The target, a bacterial ChrR-like cupin domain-containing protein: MPAVTPHADHLNELPPLASRYVDVEALPWQPTASEGITMKVLLSEPETGLLTALFKWEPGARLYKHEHVEIEQTYVLEGSIVDAEGTASVGNFSWRPKGNQHEAWSPDGALVFCFFLKPNKFLEGPSAGKDLLPEE

The starting binder, a nanobody (VHH): QVQLVESGGGLVQAGGSLRLSCAASGFTLSDYFTAWYRQAPGKEREWVAAIFSEDDATKYADSVKGRFTISRDNAKNTVYLQMNSLKPEDTAVYYCYVLSDGQYWGQGTQVTVSA

Predicted structure:
Amino acid sequence: MPAVTPHADHLNELPPLASRYVDVEALPWQPTASEGITMKVLLSEPETGLLTALFKWEPGARLYKHEHVEIEQTYVLEGSIVDAEGTASVGNFSWRPKGNQHEAWSPDGALVFCFFLKPNKFLEGPSAGKDLLPEE
Amino acid sequence: QVQLVESGGGLVQAGGSLRLSCAASGFTLSDYFTAWYRQAPGKEREWVAAIFSEDDATKYADSVKGRFTISRDNAKNTVYLQMNSLKPEDTAVYYCYVLSDGQYWGQGTQVTVSA
């Protein structure tokens, strides 16, 4: 199956080359493997691992050490995310190269837009060995 | 049924010390991320100090490093903020915060530091 927006089935009925205009507010917040972080999936292509999503971080939410399996791109819509290398703050963009490993947390909460070529894998913490996606 | 009750705030001169307490009921504090936040009039709430449940790691905002210490007494189900070398810019309402199945905030305790 090519790229889809989960929970927006009317978009699957469009012609193959049609543009998809997503009503983000209508999409559900789904839990992730990380306590205090939920996501809205905007675009997913399961065959490649492509994922574009919004992530909502509660104040104090933490992503334990994880590896960026492919390039991750992040734009901050609200709040900030902090790691040992710096702070990603509102209105700014950051990206992580393939193979980058770090942990991060959000002291005051955050809303971020993220684009992944493949989902991150956790190396440490309660989700070690899992990726960023919700468990089935 | 979850409650967080802060105490220990007050008026103090610059250079002084205060110890804030946050007593919890309805859950076990050591199971969850626990933190102190503060809000000065006309400013956004800001994080001050935190303690993580999984590894007991502590973290501090740059503005308070070396002056403030967060700690937890598991037997009393209470988290503390020891504030030393207080400055007028530390004046704020201090809130206890726990992240569990949701966000839980105390009512706040006022700290006022006079010049």
């Amino acid at each position: 199956m090519p790229a889809v927006t989960p929970h927006a089935d009317h978009l699957n009925e469009l012609p193959p080359l049609a543009s998809r205009y997503v009503d983000v507010e209508a999409l559900p917040w789904q839990p992730t493997a990380s306590e205090g972080i939920t996501m809205k999936v905007l675009l997913s292509e399961p065959e490649t691992g492509l994922l574009t999503a919004l992530f909502k971080w509660e104040p104090g939410a933490r992503l334990y050490k994880h590896e960026h399996v492919e390039i991750e791109q992040t734009y901050v819509l609200e709040g900030s995310i902090v790691d040992a290398e710096g702070t990603a703050s509102v209105g700014n963009f950051s990206w992580r190269p393939k193979g980058n490993q770090h942990e991060a947390w959000s002291p005051d909460g955050a809303l971020v837009f993220c684009f992944f070529l493949k989902p991150n894998k956790f190396l440490e913490g309660p989700s070690a060995g899992k990726d960023l996606l919700p468990e089935e | 049924q979850v409650q967080l009750v802060e105490s220990g705030g007050g008026l103090v001169q610059a250079g002084g010390s205060l110890r804030l307490s946050c007593a919890a009921s309805g859950f076990t504090l050591s199971d969850y991320f626990t933190a102190w936040y503060r809000q000065a009039p006309g400013k956004e709430r800001e994080w001050v100090a935190a303690i993580f449940s999984e590894d007991d790691a502590t973290k501090y905002a740059d503005s308070v490093k070396g002056r403030f210490t967060i700690s937890r007494d598991n037997a009393k189900n209470t988290v503390y903020l020891q504030m030393n070398s207080l400055k007028p810019e530390d004046t704020a309402v201090y809130y206890c915060y726990v992240l569990s199945d949701g966000q839980y905030w105390g009512q706040g305790t006022q700290v006022t530091v006079s010049a």

Residues are numbered sequentially along each chain, without an antibody numbering scheme. All structures and binding effects described here were predicted, and none was measured.

The site was a patch of strands and adjoining loops around the target's W105. The binder surrounded this tryptophan with F33 from CDR1, W47 from the framework, and A50, F52 and K59 from CDR2. Other CDR2 residues reached the target's R62 and Y64, while CDR3 covered its stretch from E58 to A61. In the binder's framework, Y37 hydrogen-bonded to the backbone of target P107, and the backbone of W47 to target D108.

Each design was built on the best one so far, called the reference, and compared with it. Substitutions always refer to the binder, and the starting sequence served as the initial reference.

The first design combined F33→H and F52→Y. F33 had rested against target G60 and W105, and F52 against target R62 and W105. For binding to the target, the pair was predicted to be strongly unfavorable. The binder could not be placed reliably, so there were no new contacts to read. Both substitutions kept a ring but added polarity, which may be costly beside a tryptophan.

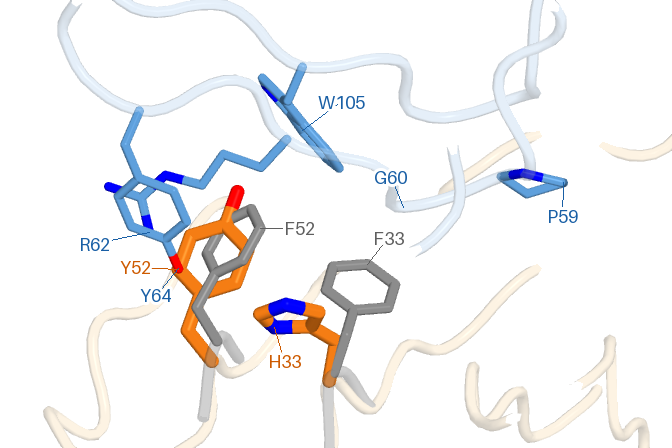
F33→H and F52→Y overlaid on the reference pose near target G60, R62 and W105, with old side chains gray, new ones orange and target residues blue. Throughout, dashed lines are the polar contacts of just the one model drawn; the text counts only contacts that most of the models share.

The next design paired F52→L with Y97→F. F52 had lain against target R62 and W105, while Y97, in CDR3, had covered target P59 and hydrogen-bonded to its backbone. Our model estimated that the pair greatly diminished binding. No dependable pose emerged. Leucine lacks a flat aromatic face and phenylalanine lacks tyrosine's hydroxyl, so either loss could have mattered.

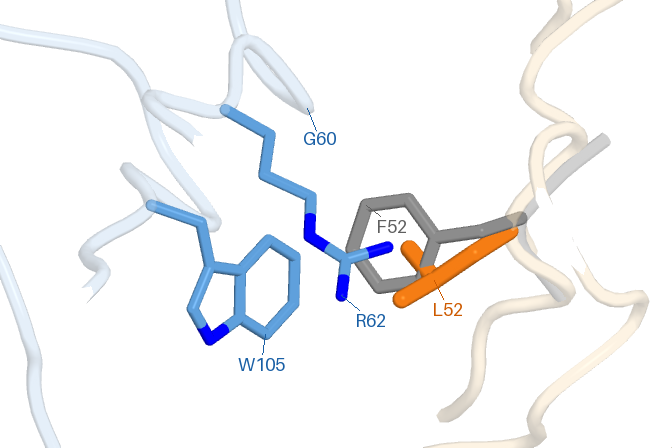
F52→L overlaid on the reference pose, with target G60, R62 and W105.

Two CDR2 substitutions followed, E54→I and A57→D. E54 had leaned on target Y64 and hydrogen-bonded to it, whereas A57 had no consistent contact. The change was predicted to help binding, and this design became the reference. I54 gave up the hydrogen bond but touched both Y64 and P126 of the target, and D57 found no steady partner. Nonpolar contact with those two rings is the likelier explanation, although the substitutions were not separated.

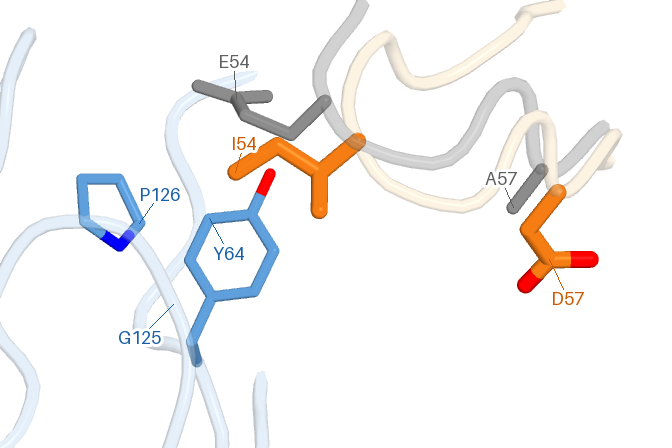
E54→I and A57→D, with target Y64, G125 and P126.

D101→Y altered a CDR3 residue that had only grazed target E35. Its computed effect on binding was very unfavorable. The tyrosine also did no more than graze E35, and binder Q103 stopped resting against target E58. These small differences do not explain so large a drop.

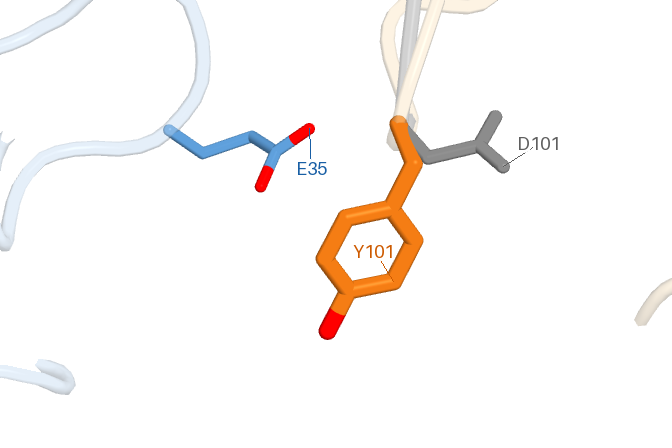
D101→Y beside target E35.

F33→L was then combined with Y97→F, changing the ring against target G60 and W105 and the hydrogen-bond donor to target P59. Our model estimated that binding was much weaker, and it could not settle on a pose. As with F52→L and Y97→F, a ring and a hydroxyl had gone together, and remaining hydrophobic was apparently not enough.

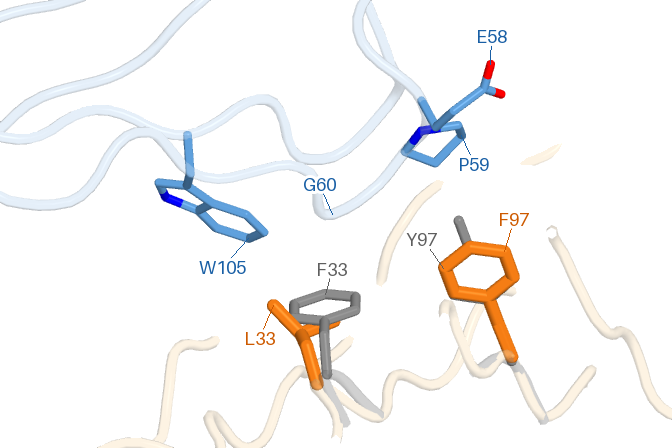
F33→L and Y97→F overlaid on the reference pose, with target E58, P59, G60 and W105.

I54→F changed only the residue lying against target Y64 and P126. The change helped predicted binding, and F54 joined D57 in the new reference. Phenylalanine kept both contacts and added target G125. A broad ring probably suits this surface, since glycine leaves its backbone exposed and proline pairs well with aromatic faces. Binder Q103 lost its close fit against target E58 here too, so that loss alone was unlikely to account for the D101→Y result.

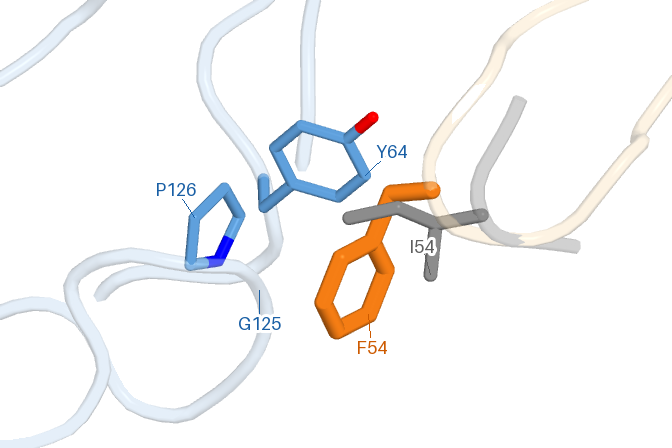
I54→F among target Y64, G125 and P126.

The next design made two conservative substitutions, D55→E and L99→I. D55, in CDR2, had formed a salt bridge with target R62, and L99, in CDR3, had sat against target E58. The modelled effect on binding was strongly unfavorable, and the pose became uncertain. Glutamate keeps the charge but reaches farther, while isoleucine branches closer to the backbone, so one or both positions may depend on exact shape.

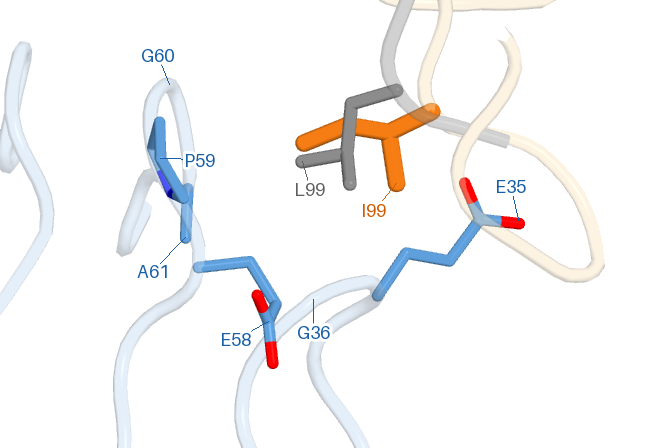
L99→I near target E58, P59, G60 and A61.

Y97→F and Q103→A changed two CDR3 residues that had flanked target P59, with Y97 hydrogen-bonding to its backbone and Q103 to target E58. Our model estimated that binding fell sharply. F97 still covered P59 but made no hydrogen bond, and A103 scarcely reached E58. Losing both polar anchors probably loosened this edge of the interface, though their shares are unknown.

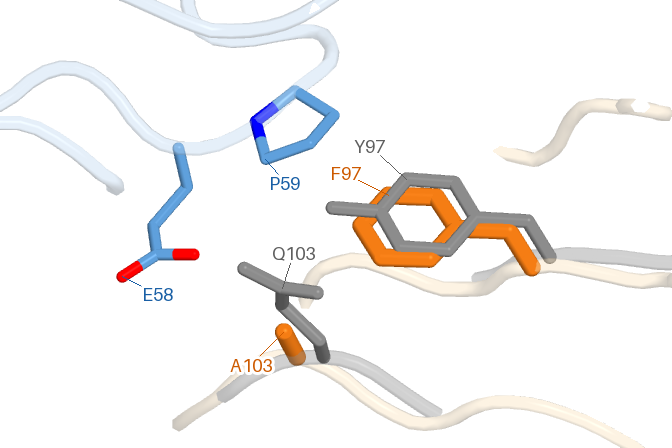
Y97→F and Q103→A, with target E58 and P59.

F33→N and F52→T replaced two rings that had bordered target W105 and touched target G60 and R62, respectively. The change was predicted to hurt binding severely. No trustworthy complex was obtained. Two small polar side chains would presumably leave much of the tryptophan uncovered.

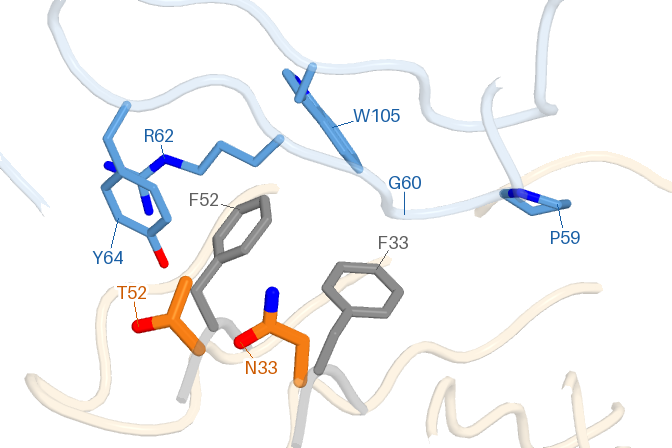
F33→N and F52→T overlaid on the reference pose, with target G60, R62 and W105.

In another design, F33→N came with F54→Y. F33 had contacted target G60 and W105, and F54 target Y64, G125 and P126. The combination was computed to be highly unfavorable for binding. Y54 kept all the contacts of F54, but N33 lost W105 and only brushed target E35, G60 and Y64. Target E103 gained a salt bridge with binder K59 but also lay near the like charge of binder D57. The missing ring at binder position 33 is the leading suspect, though a cost from Y54 cannot be excluded.

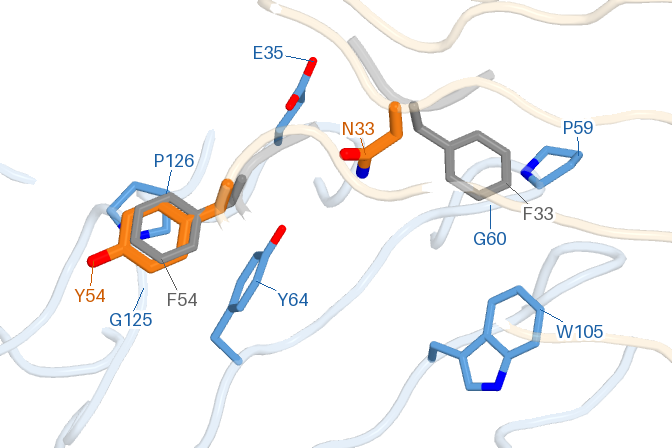
F33→N and F54→Y, with target G60, Y64, W105, G125 and P126.

D55→S and Y97→D changed the salt-bridge partner of target R62 and the ring over target P59. Our model estimated that they weakened binding greatly, and it gave no reliable placement. Serine has no charge to offer the arginine, and an aspartate at binder position 97 might be repelled by nearby target E58.

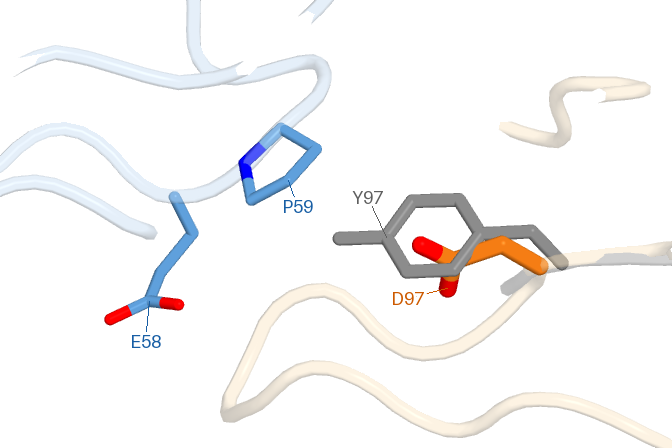
Y97→D overlaid on the reference pose, with target E58 and P59.

D55→N and Y97→P revisited the same contacts with target R62 and P59. This change was also expected to hurt binding badly, and the pose was again unresolved. Asparagine keeps aspartate's size without its charge, while proline cannot donate a hydrogen bond and may distort the binder's backbone. Either could have been responsible.

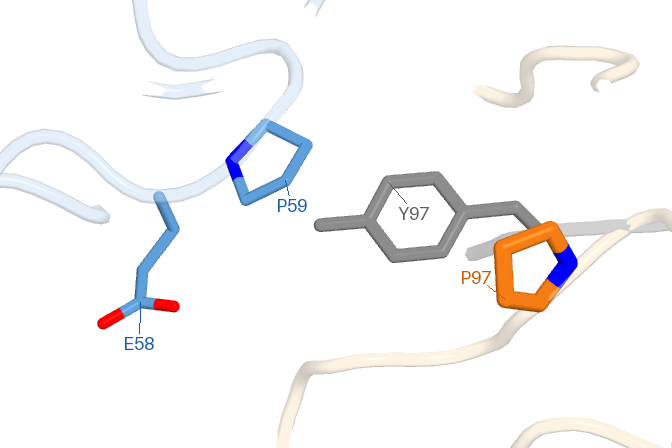
Y97→P overlaid on the reference pose, with target E58 and P59.

L99→R was made alone, at the residue resting against target E58. The prediction for binding was strongly unfavorable. R99 kept that contact and hydrogen-bonded to the backbones of target E35 and G60, but its neighbors suffered. Binder Q103 now lay against E58 without its hydrogen bond, binder Q103 and Y37 both lost touch with target P59, and binder D57 came near the like-charged target E103. The long arginine seems to have gained its bonds at the expense of the surrounding fit.

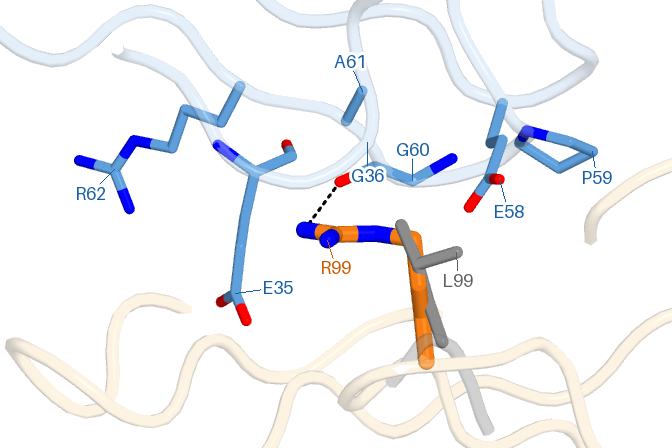
L99→R near target E35, E58, P59 and G60.

F52→G and F54→N replaced two CDR2 rings, one against target R62 and W105 and the other against target Y64, G125 and P126. Our model estimated a large loss of binding and could not position the binder with confidence. The loop probably had too little nonpolar surface left, and glycine may also have made it more flexible.

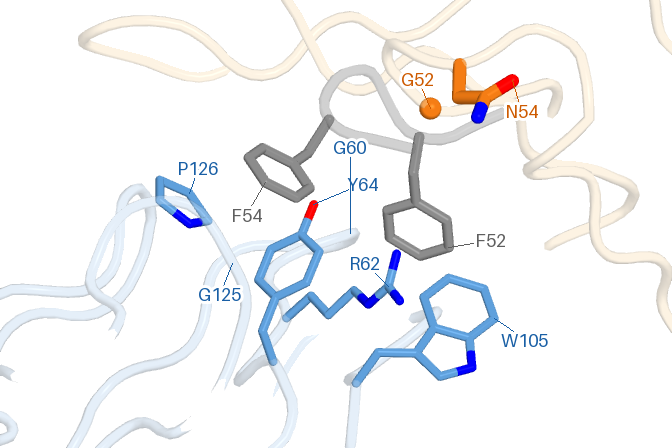
F52→G and F54→N overlaid on the reference pose, with target R62, Y64, W105, G125 and P126.

F54→W and K59→R also lay in CDR2, where F54 had covered target Y64, G125 and P126, and K59 had run alongside target W105. The change was predicted to help binding, and both substitutions entered the reference. W54 met the same residues with a larger ring. R59 kept the W105 contact and formed a salt bridge with target E103, despite approaching the positive target R62. The broader ring, the salt bridge or both could explain the gain.

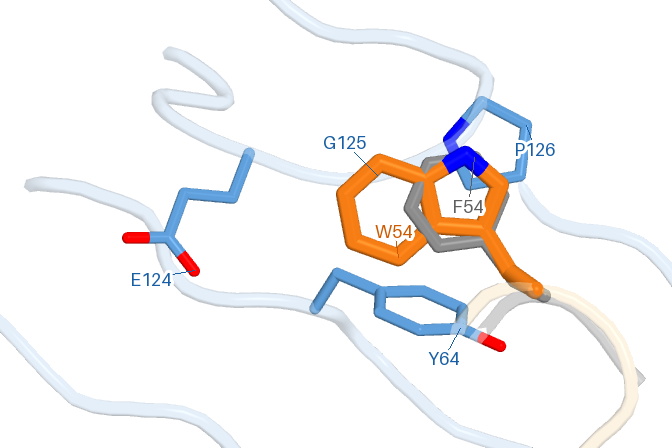
F54→W, with target Y64, E124, G125 and P126.

W54→E and D57→S changed the ring over target Y64, G125 and P126 and an aspartate that had just skimmed target R62. The modelled result was very unfavorable for binding. E54 touched and hydrogen-bonded to Y64, as in the starting binder, but lost G125 and P126, and S57 had no lasting contact. This again suggested that covering the patch was worth more than the hydrogen bond, although binder position 57 had changed both times as well.

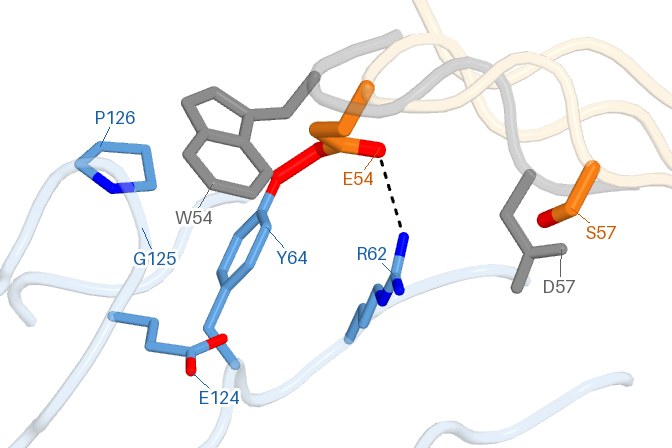
W54→E and D57→S, with target R62, Y64, G125 and P126.

R59→M was paired with L99→Y. R59 had bridged to target E103 while lying against target W105 and near target R62, and L99 had touched target E58. Our model estimated that binding was greatly reduced, and no convincing pose was found. Methionine cannot form the salt bridge, and tyrosine may be too bulky for the space leucine filled.

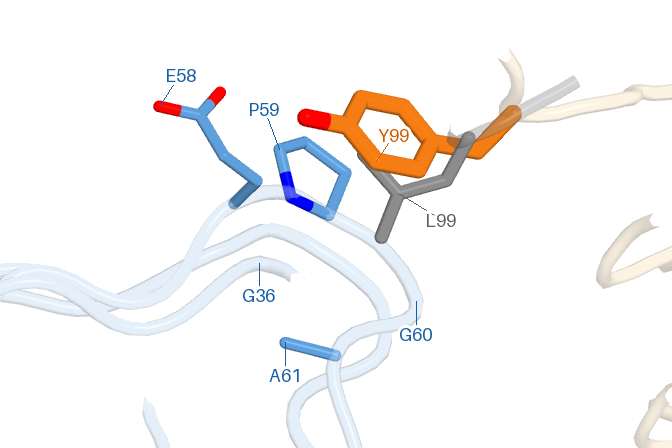
L99→Y overlaid on the reference pose, with target E58, P59, G60 and A61.

The best design overall carried E54→W, A57→D and K59→R relative to the start. It was predicted to bind far better than the starting nanobody, with a confidently modelled interface.

Its sequence: QVQLVESGGGLVQAGGSLRLSCAASGFTLSDYFTAWYRQAPGKEREWVAAIFSWDDDTRYADSVKGRFTISRDNAKNTVYLQMNSLKPEDTAVYYCYVLSDGQYWGQGTQVTVSA

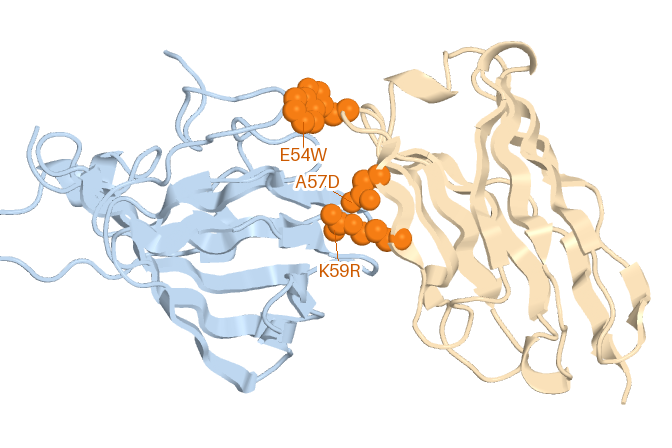
The whole final complex, with the target pale blue, the binder pale orange and the side chains that differ from the start as orange spheres.

For this target, the predictions favor a binder that encloses target W105 with phenylalanines at binder positions 33 and 52, supported by W47 and A50. They favor a large aromatic residue at binder position 54, spread over target Y64, G125 and P126, with tryptophan in the best design. Around this core, they favor binder D55 opposite target R62 and a long positive side chain at binder position 59, where arginine reached both W105 and E103 of the target. Binder D57 was carried along without a demonstrated role.

Along target E58 and P59, the predictions favor keeping the binder's hydrogen-bonding Y97 and Q103 and its compact L99, while its framework Y37 and W47 hold target P107 and D108. They argue against arginine at binder position 99, tyrosine at 101, small or charged residues at 54, and added polarity or lost rings at 33 and 52. Binder positions 33, 52, 55, 57, 59, 97 and 103 were changed only in pairs, so their individual preferences remain inferences.